A lysine on one helix of a bacterial DUF4258 domain-containing protein meets a nanobody in three ways at once: a salt bridge, a hydrogen bond and nonpolar packing. That protein is our target, and the nanobody is our binder. Every structure and binding outcome here is a computed prediction, not a measurement.

Target: MKLITKIRNYIKNGKYEVTEHADKEAQDDDVSISDIKNAILNGEIVKKYTHDPRGTRYKILGKTLDNQDLFVICKFNDIQEVKIITVFIKEEP

Starting nanobody: QVQLVQSGGGLVQAGGSLRLSCAASVRISSFYDMGWYRQAPGKQRELVADITRSGGTLYADSGKGRFTISRDNAKNTVYLQMNRLKPEDTAVYYCHAHRRLTSKGQAWGQGTQVTVSS

Structure prediction before any mutation:
């Protein structure tokens, strides 16, 4: 099973948490949990951060429901959930 | 504490329709989104549909094309219209809302049984 498929399955099952940092970032950009879910469900992993002693983090690029590019940084946590650490809108050049 | 009170549901023959309702104790325009999950016996809870406060919608594949989520801010209520029901749709359906994206901002309804007989 592809890694992105595993992450998507956790999202579909509601097995995720959102950090206070990511919540604040989402509020600042008017990004909903549905936008984050959509970006993960239809996006792709564009970077892995493998040198973090706290565990591997994944950067996903996908679309919000209104078609903006959204980066989602997440990891697996110890309780078999996806932890959403950071979200931000990709700025256009 | 936000309260979500569900209604609708019941027993229906395959091919039939049901509409689920979920009324909130506070204005639903203050939520990031609302949605529906379902859980069949022995299975994990799964997303059915979400709707944002601006009206954007997200549907899981299992009900896509058959289920419609909508909201009525004046009635403080979200709806799930389920058409062409199949026995595989049998589950307890839960209304869900996010006021904040953290776990402290989540609220769940009490659950409504939907049973689809062949």
């Amino acid at each position: 099973m592809k890694l992105i498929t595993k992450i998507r399955n956790y999202i579909k099952n509601g097995k995720y948490e959102v950090t206070e940092h990511a919540d604040k970032e989402a509020q600042d950009d008017d990004v909903s949990i549905s936008d984050i879910k959509n970006a993960i469900l239809n996006g792709e992993i564009v970077k892995k951060y493998t040198h973090d002693p706290r565990g591997t983090r994944y950067k996903i690029l996908g679309k919000t429901l209104d078609n903006q590019d959204l980066f989602v940084i997440c990891k697996f946590n110890d309780i078999q959930e996806v932890k959403i650490i950071t979200v931000f809108i990709k700025e256009e050049p | 504490q936000v309260q979500l009170v569900q209604s609708g549901g019941g027993l229906v023959q395959a091919g039939g329709s049901l509409r689920l309702s979920c009324a909130a104790s506070v204005r639903i325009s203050s939520f990031y989104d609302m949605g529906w999950y379902r859980q069949a016996p022995g299975k994990q809870r799964e997303l059915v549909a979400d709707i944002t406060r601006s009206g954007g919608t997200l549907y899981a594949d299992s009900g896509k094309g058959r289920f419609t989520i909508s909201r009525d801010n004046a009635k403080n209520t979200v709806y799930l219209q389920m058409n062409r029901l199949k026995p595989e749709d049998t589950a307890v359906y839960y209304c869900h809302a996010h006021r904040r994206l953290t776990s402290k901002g989540q609220a769940w309804g009490q659950g409504t049984q939907v049973t689809v007989s062949s």

Numbering runs sequentially along each chain, not by an antibody scheme. The lysine is target Lys37, and its binder partners are Asp50, Tyr37 and Leu58. Nearby, the binder's third binding loop, CDR3, covers the target's acidic Glu20 and Asp23 and hydrophobic Val18 and Ile33.

Each trial swaps binder residues in the baseline, the best design so far.

## Trial 1: Positions 52 and 100

Problem: Thr52 in CDR2 grazes target Ser32, Ser34 and Leu65, while Arg100 in CDR3 forms salt bridges with target Glu20 and Asp23. Is p.Thr52Tyr with p.Arg100Lys an upgrade?

Solution: No, a large predicted downgrade. No reliable binding pose emerges, so any explanation is tentative. Tyrosine may crowd the site, and lysine keeps the charge but may miss arginine's forked hydrogen bonding.

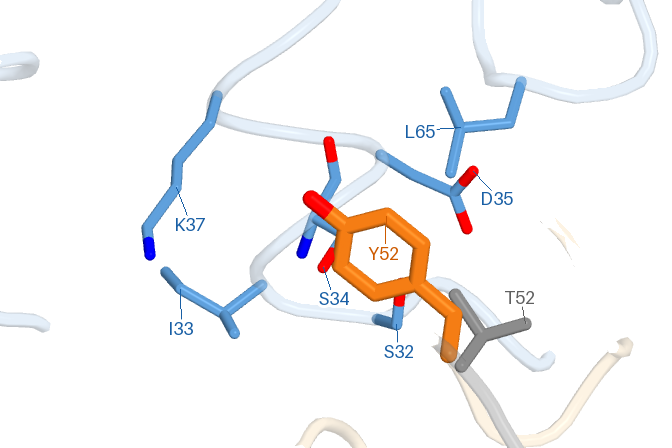
The p.Thr52Tyr swap overlaid on the baseline pose, with the old side chain gray, the new one orange and target residues, including Ser32, Ser34 and Leu65, blue. Here and below, any dashes link polar atoms that lie close in one sampled model; some don't hold up in repeat predictions, and the text doesn't count them.

## Trial 2: Positions 33 and 53

Problem: Asp33 in CDR1 hydrogen bonds to the side chain and backbone of target Ser34. Binder Arg53 has no lasting target contact. How does p.Asp33Met with p.Arg53His rate for binding?

Solution: Very harmful, the prediction says. The complex is too uncertain to read, but methionine cannot reproduce aspartate's hydrogen bonds, a plausible cost.

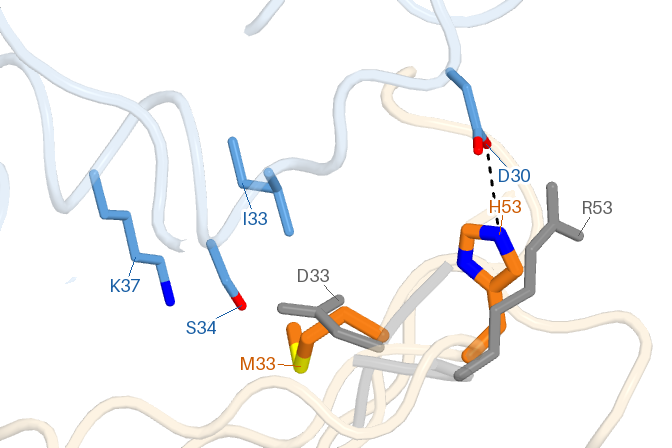
The p.Asp33Met and p.Arg53His swaps with target Asp30, Ile33, Ser34 and Lys37.

## Trial 3: Positions 33, 52 and 58

Problem: Asp33 holds target Ser34, Thr52 brushes it, and Leu58 in CDR2 rests against target Lys37 and Leu41. Are p.Asp33Tyr, p.Thr52Ile and p.Leu58Glu tolerated without loss of affinity?

Solution: No, predicted affinity falls sharply. The new contacts are unresolved, but bulk near target Ser34 or charge in place of leucine could be responsible.

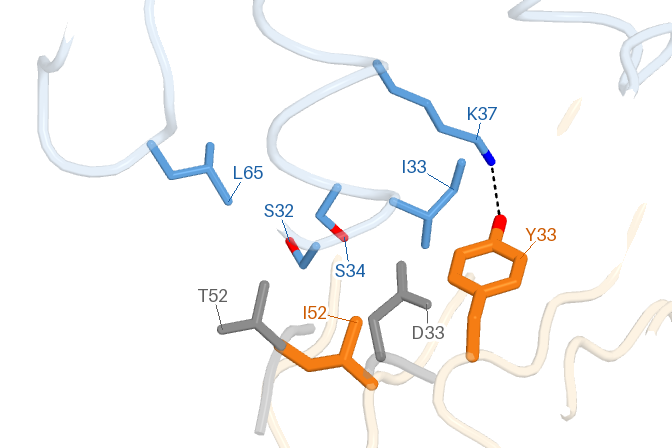
The p.Asp33Tyr and p.Thr52Ile swaps near target Ser32, Ser34 and Lys37.

## Trial 4: Positions 50, 56 and 101

Problem: Asp50 bonds to target Ser34 and Lys37, and Gly56 skims target Leu65. Leu101 nestles among target Val18, Asp23 and Ile33, its backbone hydrogen bonding to that aspartate. Are p.Asp50Thr, p.Gly56Lys and p.Leu101Trp an upgrade?

Solution: No, a steep computed downgrade, with no dependable pose. Threonine gives up a salt bridge, and tryptophan may be too big for leucine's niche.

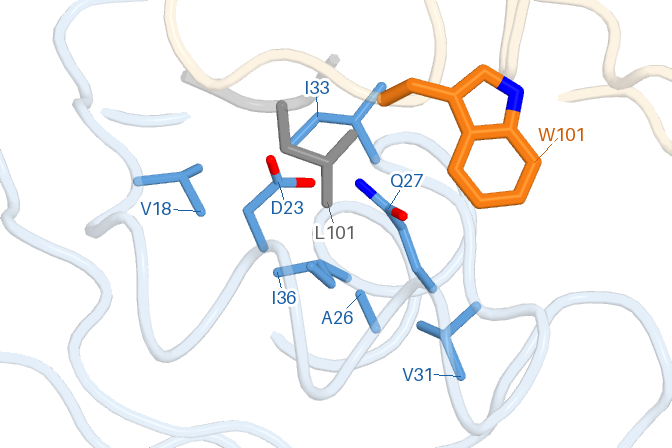
The p.Leu101Trp swap overlaid on the baseline pose, among target Val18, Asp23 and Ile33.

## Trial 5: Positions 33, 98 and 100

Problem: His98 hydrogen bonds to target Tyr16 and leans on target Ile33. Asp33 holds target Ser34, and Arg100 bridges the target's acidic pair. How do p.Asp33Asn, p.His98Phe and p.Arg100Gly rate?

Solution: Most likely very harmful to predicted binding. The nanobody finds no convincing placement. Removing two charged contacts may explain this, though the three swaps cannot be judged separately.

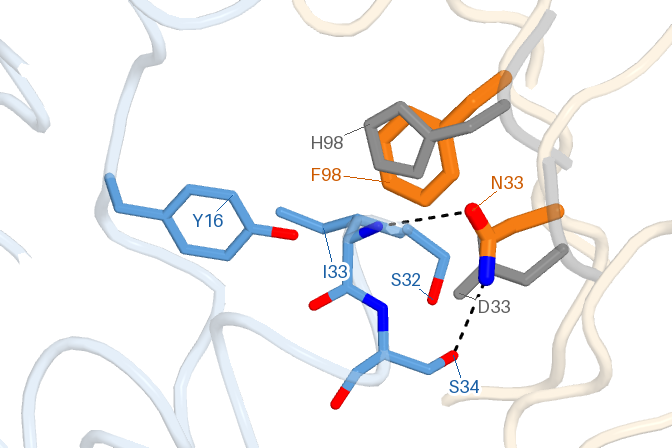
The p.Asp33Asn and p.His98Phe swaps beside target Tyr16, Ile33 and Ser34.

## Trial 6: Two leucines

Problem: Leu58 lies against target Lys37 and Leu41, and Leu101 against target Val18, Asp23 and Ile33. Does affinity survive p.Leu58Met with p.Leu101Val?

Solution: No, much of the modelled affinity is lost, and the pose is uncertain. Both replacements are hydrophobic, which suggests that shape also matters at one or both positions.

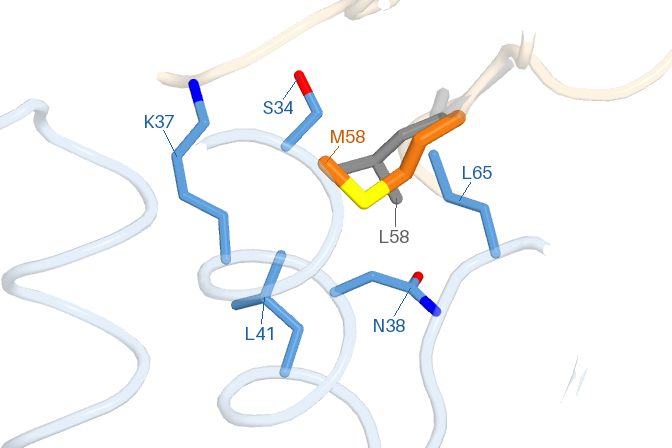
The p.Leu58Met swap near target Lys37, Asn38 and Leu41.

## Trial 7: Positions 58 and 102

Problem: Leu58 contacts target Lys37 and Leu41, while Thr102 sits against target Glu20 and Asp23. Is p.Leu58Gln with p.Thr102Tyr an upgrade?

Solution: No, a major predicted downgrade, leaving no trustworthy contacts to inspect. Glutamine may weaken nonpolar packing, or tyrosine may crowd the acidic patch.

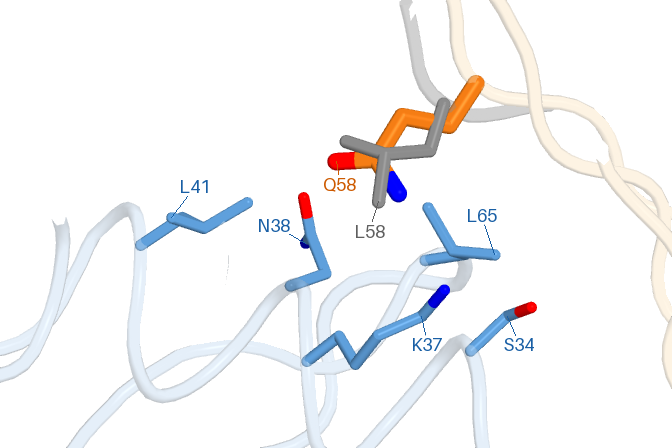
The p.Leu58Gln swap beside target Lys37, Asn38 and Leu41.

## Trial 8: Positions 33, 58 and 101

Problem: Asp33 bonds to target Ser34, Leu58 meets target Lys37 and Leu41, and Leu101 covers target Val18, Asp23 and Ile33. How do p.Asp33Asn, p.Leu58Phe and p.Leu101Met rate?

Solution: Strongly harmful, by the computed result. Without a settled pose the cause is unclear, though small mismatches in charge and shape may add up.

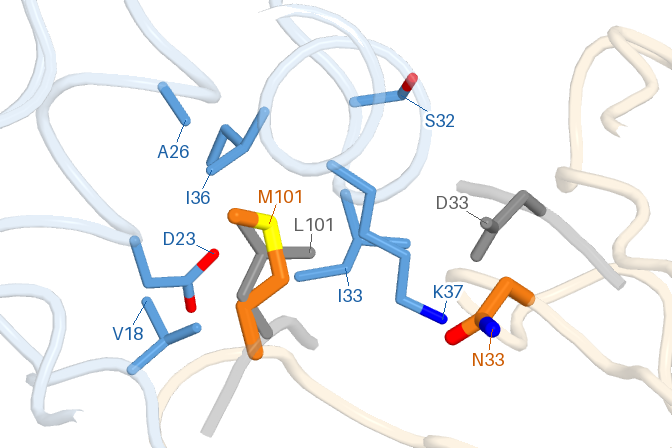
The p.Leu101Met and p.Asp33Asn swaps with target Val18, Asp23 and Ile33.

## Trial 9: Positions 50 and 101

Problem: Asp50 engages target Ser34 and Lys37, and Leu101 touches both target Asp23 and the hydrophobic patch. Are p.Asp50Gln and p.Leu101Arg tolerated?

Solution: No, expected affinity drops steeply, and the binding geometry is unclear. Glutamine cannot form a salt bridge. Arginine could pair with target Asp23, but may bring its charge too close to target Val18 and Ile33.

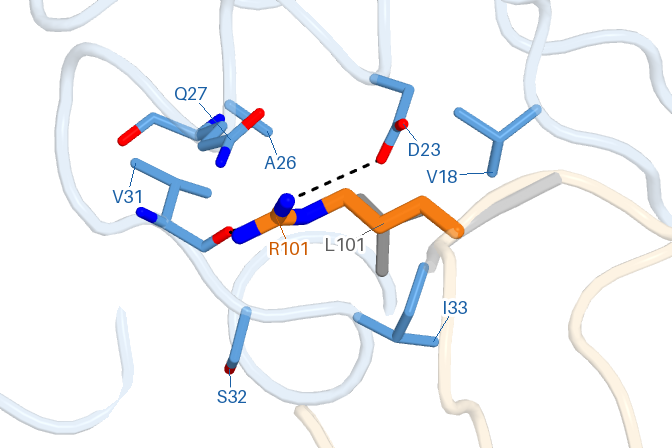
The p.Leu101Arg swap among target Val18, Asp23 and Ile33.

## Trial 10: Positions 32 and 53

Problem: The baseline is still the starting design, where Tyr32 grazes target Gln27 and Arg53 has no regular target partner. Is p.Tyr32Leu with p.Arg53Tyr an upgrade?

Solution: Yes, a predicted upgrade, and both swaps enter the baseline. Neither new residue touches the target consistently, so the contacts do not explain the gain.

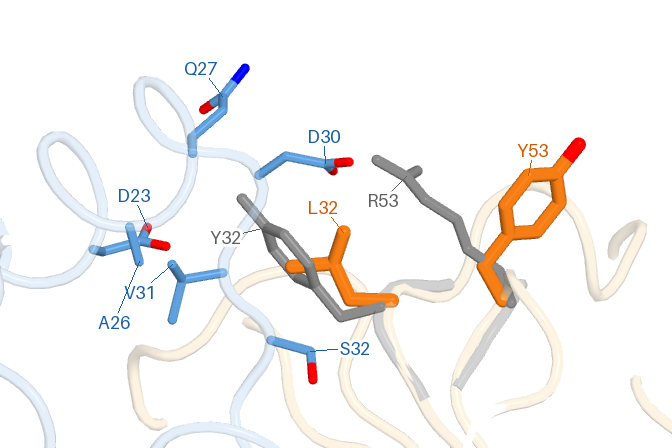
The p.Tyr32Leu and p.Arg53Tyr swaps with target Gln27, Asp30 and Val31.

## Trial 11: Positions 32 and 103

Problem: Neither Leu32 in CDR1 nor Ser103 in CDR3 keeps hold of the target. How does p.Leu32Lys with p.Ser103Arg rate?

Solution: Most likely beneficial to predicted binding, and both swaps carry forward. Arg103 forms a salt bridge with target Glu81, Lys32 lightly brushes target Ala26, Gln27 and Val31, and binder Asp33 gains a hydrogen bond to target Ser32. The new charge pair is an appealing explanation, but either swap could contribute.

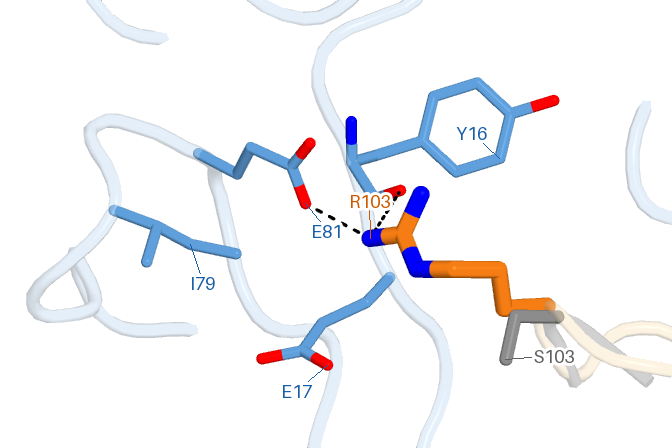
The p.Ser103Arg swap with target Tyr16, Glu17, Ile79 and Glu81.

## Trial 12: Positions 33 and 100

Problem: Asp33 now hydrogen bonds to target Ser32, Ser34 and the backbone of target Ile33 and Ser34. Arg100 forms a salt bridge with target Asp23. Are p.Asp33Asn and p.Arg100Gly tolerated?

Solution: No, the predicted loss of affinity is large. Asn33 still touches target Ile33 and bonds to target Ser34 but loses the other hydrogen bonds, while Gly100 hardly reaches target Asp23. Either loss could matter, and a new salt bridge from Arg103 to target Glu17 does not rescue the design.

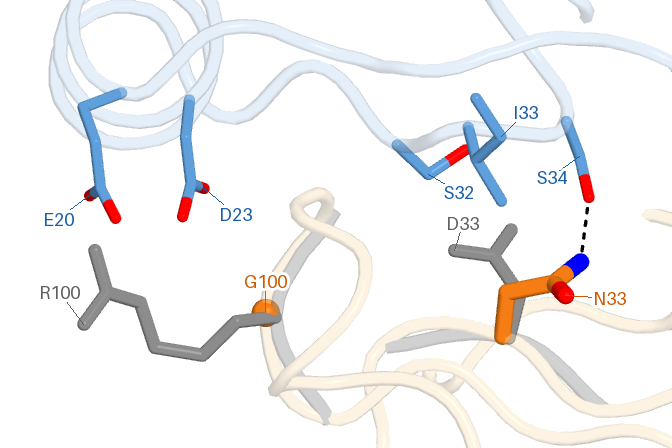
The p.Asp33Asn and p.Arg100Gly swaps with target Asp23, Ser32, Ile33 and Ser34.

## Trial 13: Positions 53 and 105

Problem: Binder Tyr53 and Gly105 both lack persistent target contacts. Is p.Tyr53Arg with p.Gly105Ser an upgrade?

Solution: No, more of a predicted sidegrade, so the baseline stays. The replacements find no stable partners either, which may be why little changes.

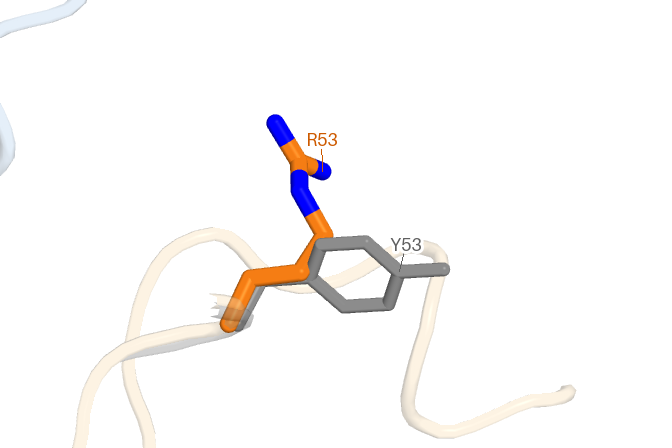
The p.Tyr53Arg swap, with no target residue near enough to draw.

## Trial 14: Positions 58 and 100

Problem: In this baseline, Leu58 rests on target Lys37 and Asn38, and Arg100 pairs with target Asp23. How does p.Leu58Phe with p.Arg100Gly rate?

Solution: Very harmful to modelled binding. Phe58 lies against target Leu41 and Leu65 instead, and Gly100 only skims target Asp23. Binder Gln44 gains a hydrogen bond to target Asn13, and Arg103 a salt bridge to target Glu17, but these seem unable to offset the shifted packing, the missing arginine, or both.

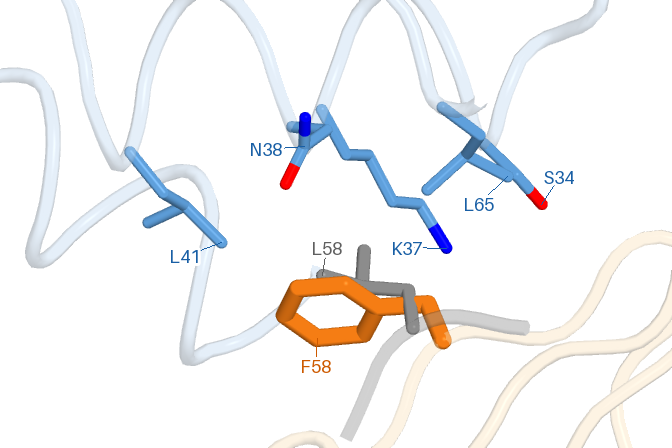
The p.Leu58Phe swap among target Lys37, Asn38, Leu41 and Leu65.

## Trial 15: Positions 58 and 101

Problem: Leu58 meets target Lys37 and Asn38. Leu101 covers target Val18, Asp23 and Ile33, with a backbone hydrogen bond to the aspartate. Are p.Leu58Met and p.Leu101Gln tolerated?

Solution: No, computed affinity falls a long way. Met58 keeps leucine's partners and adds target Leu65. Gln101 keeps its neighbours too, but trades the bond to target Asp23 for one to the backbone of target Val31. Binder Arg100 and Thr102 stop packing against target Asp23, while binder Gln44 and Arg103 make the same gains as in trial 14. A polar amide on a hydrophobic patch may unsettle CDR3, though methionine could share the blame.

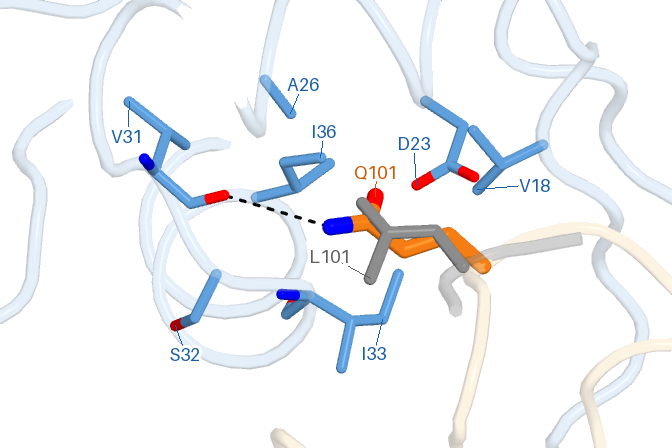
The p.Leu101Gln swap with target Val18, Asp23, Val31 and Ile33.

## Trial 16: Positions 31, 53 and 98

Problem: Binder Phe31 and Tyr53 have no consistent target partners. His98 hydrogen bonds to target Tyr16 and presses against both it and target Ile33. Are p.Phe31Leu, p.Tyr53Arg and p.His98Phe an upgrade?

Solution: Yes, a predicted upgrade, and all three are kept. Phe98 retains only the contact with target Ile33, while Leu31 and Arg53 form no lasting ones. Binder Asp33 loses its bonds to target Ser32 and the target Ile33 backbone, and binder Leu47 loses packing against target Lys12. A nonpolar ring may suit the isoleucine better, but the contacts do not clearly explain the gain. Phe98 also appears in trial 5, a reminder that a swap's company matters.

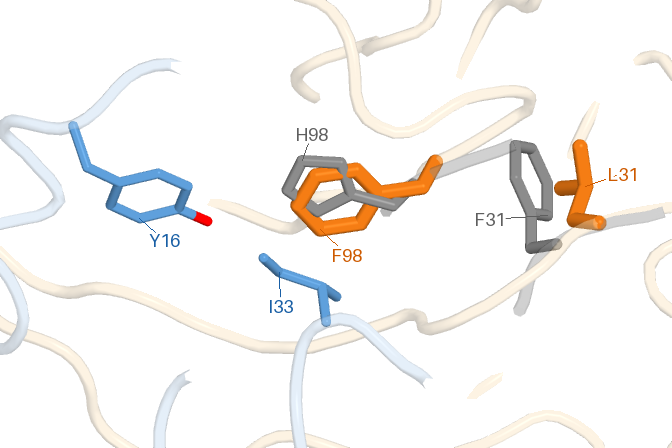
The p.His98Phe and p.Phe31Leu swaps with target Tyr16 and Ile33.

## What this target wants

The best design comes from trial 16, with a confidently modelled interface and far better predicted binding than the start. It carries p.Phe31Leu, p.Tyr32Lys, p.His98Phe and p.Ser103Arg, with position 53 back to arginine.

Final nanobody: QVQLVQSGGGLVQAGGSLRLSCAASVRISSLKDMGWYRQAPGKQRELVADITRSGGTLYADSGKGRFTISRDNAKNTVYLQMNRLKPEDTAVYYCHAFRRLTRKGQAWGQGTQVTVSS

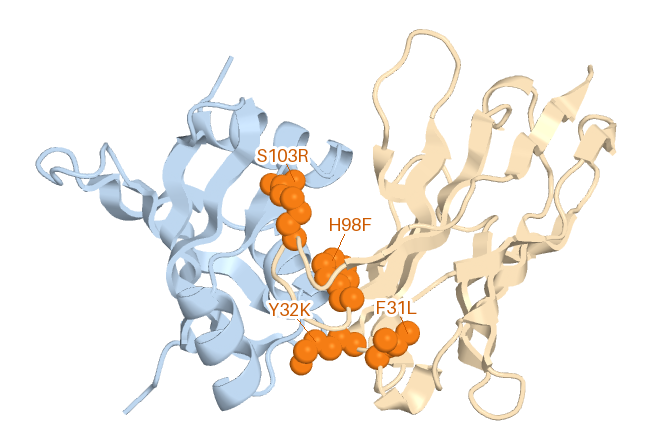
The whole final complex, with the target pale blue, the binder pale orange and side chains that differ from the start as orange spheres.

The predictions favor short acidic side chains at binder positions 33 and 50, both hydrogen bonding to target Ser34, with Asp50 also pairing with target Lys37. They favor arginine at 100 for target Asp23 and at 103 for target Glu17 and Glu81. For packing, they favor leucine at 58 against target Lys37 and at 101 against target Val18 and Ile33, and they accommodate phenylalanine at 98. Binder Thr102 lies against the acidic patch, while framework Tyr37, Gln44 and Leu47 hold the target stretch from Lys12 to Lys15.

The predictions argue against disturbing binder Asp33, Asp50, Leu58, Arg100 or Leu101. Every variant that changes any of them fares far worse, even with similar chemistry, although no swap is tested alone. They favor keeping that core's charges and shapes intact and seeking gains around it.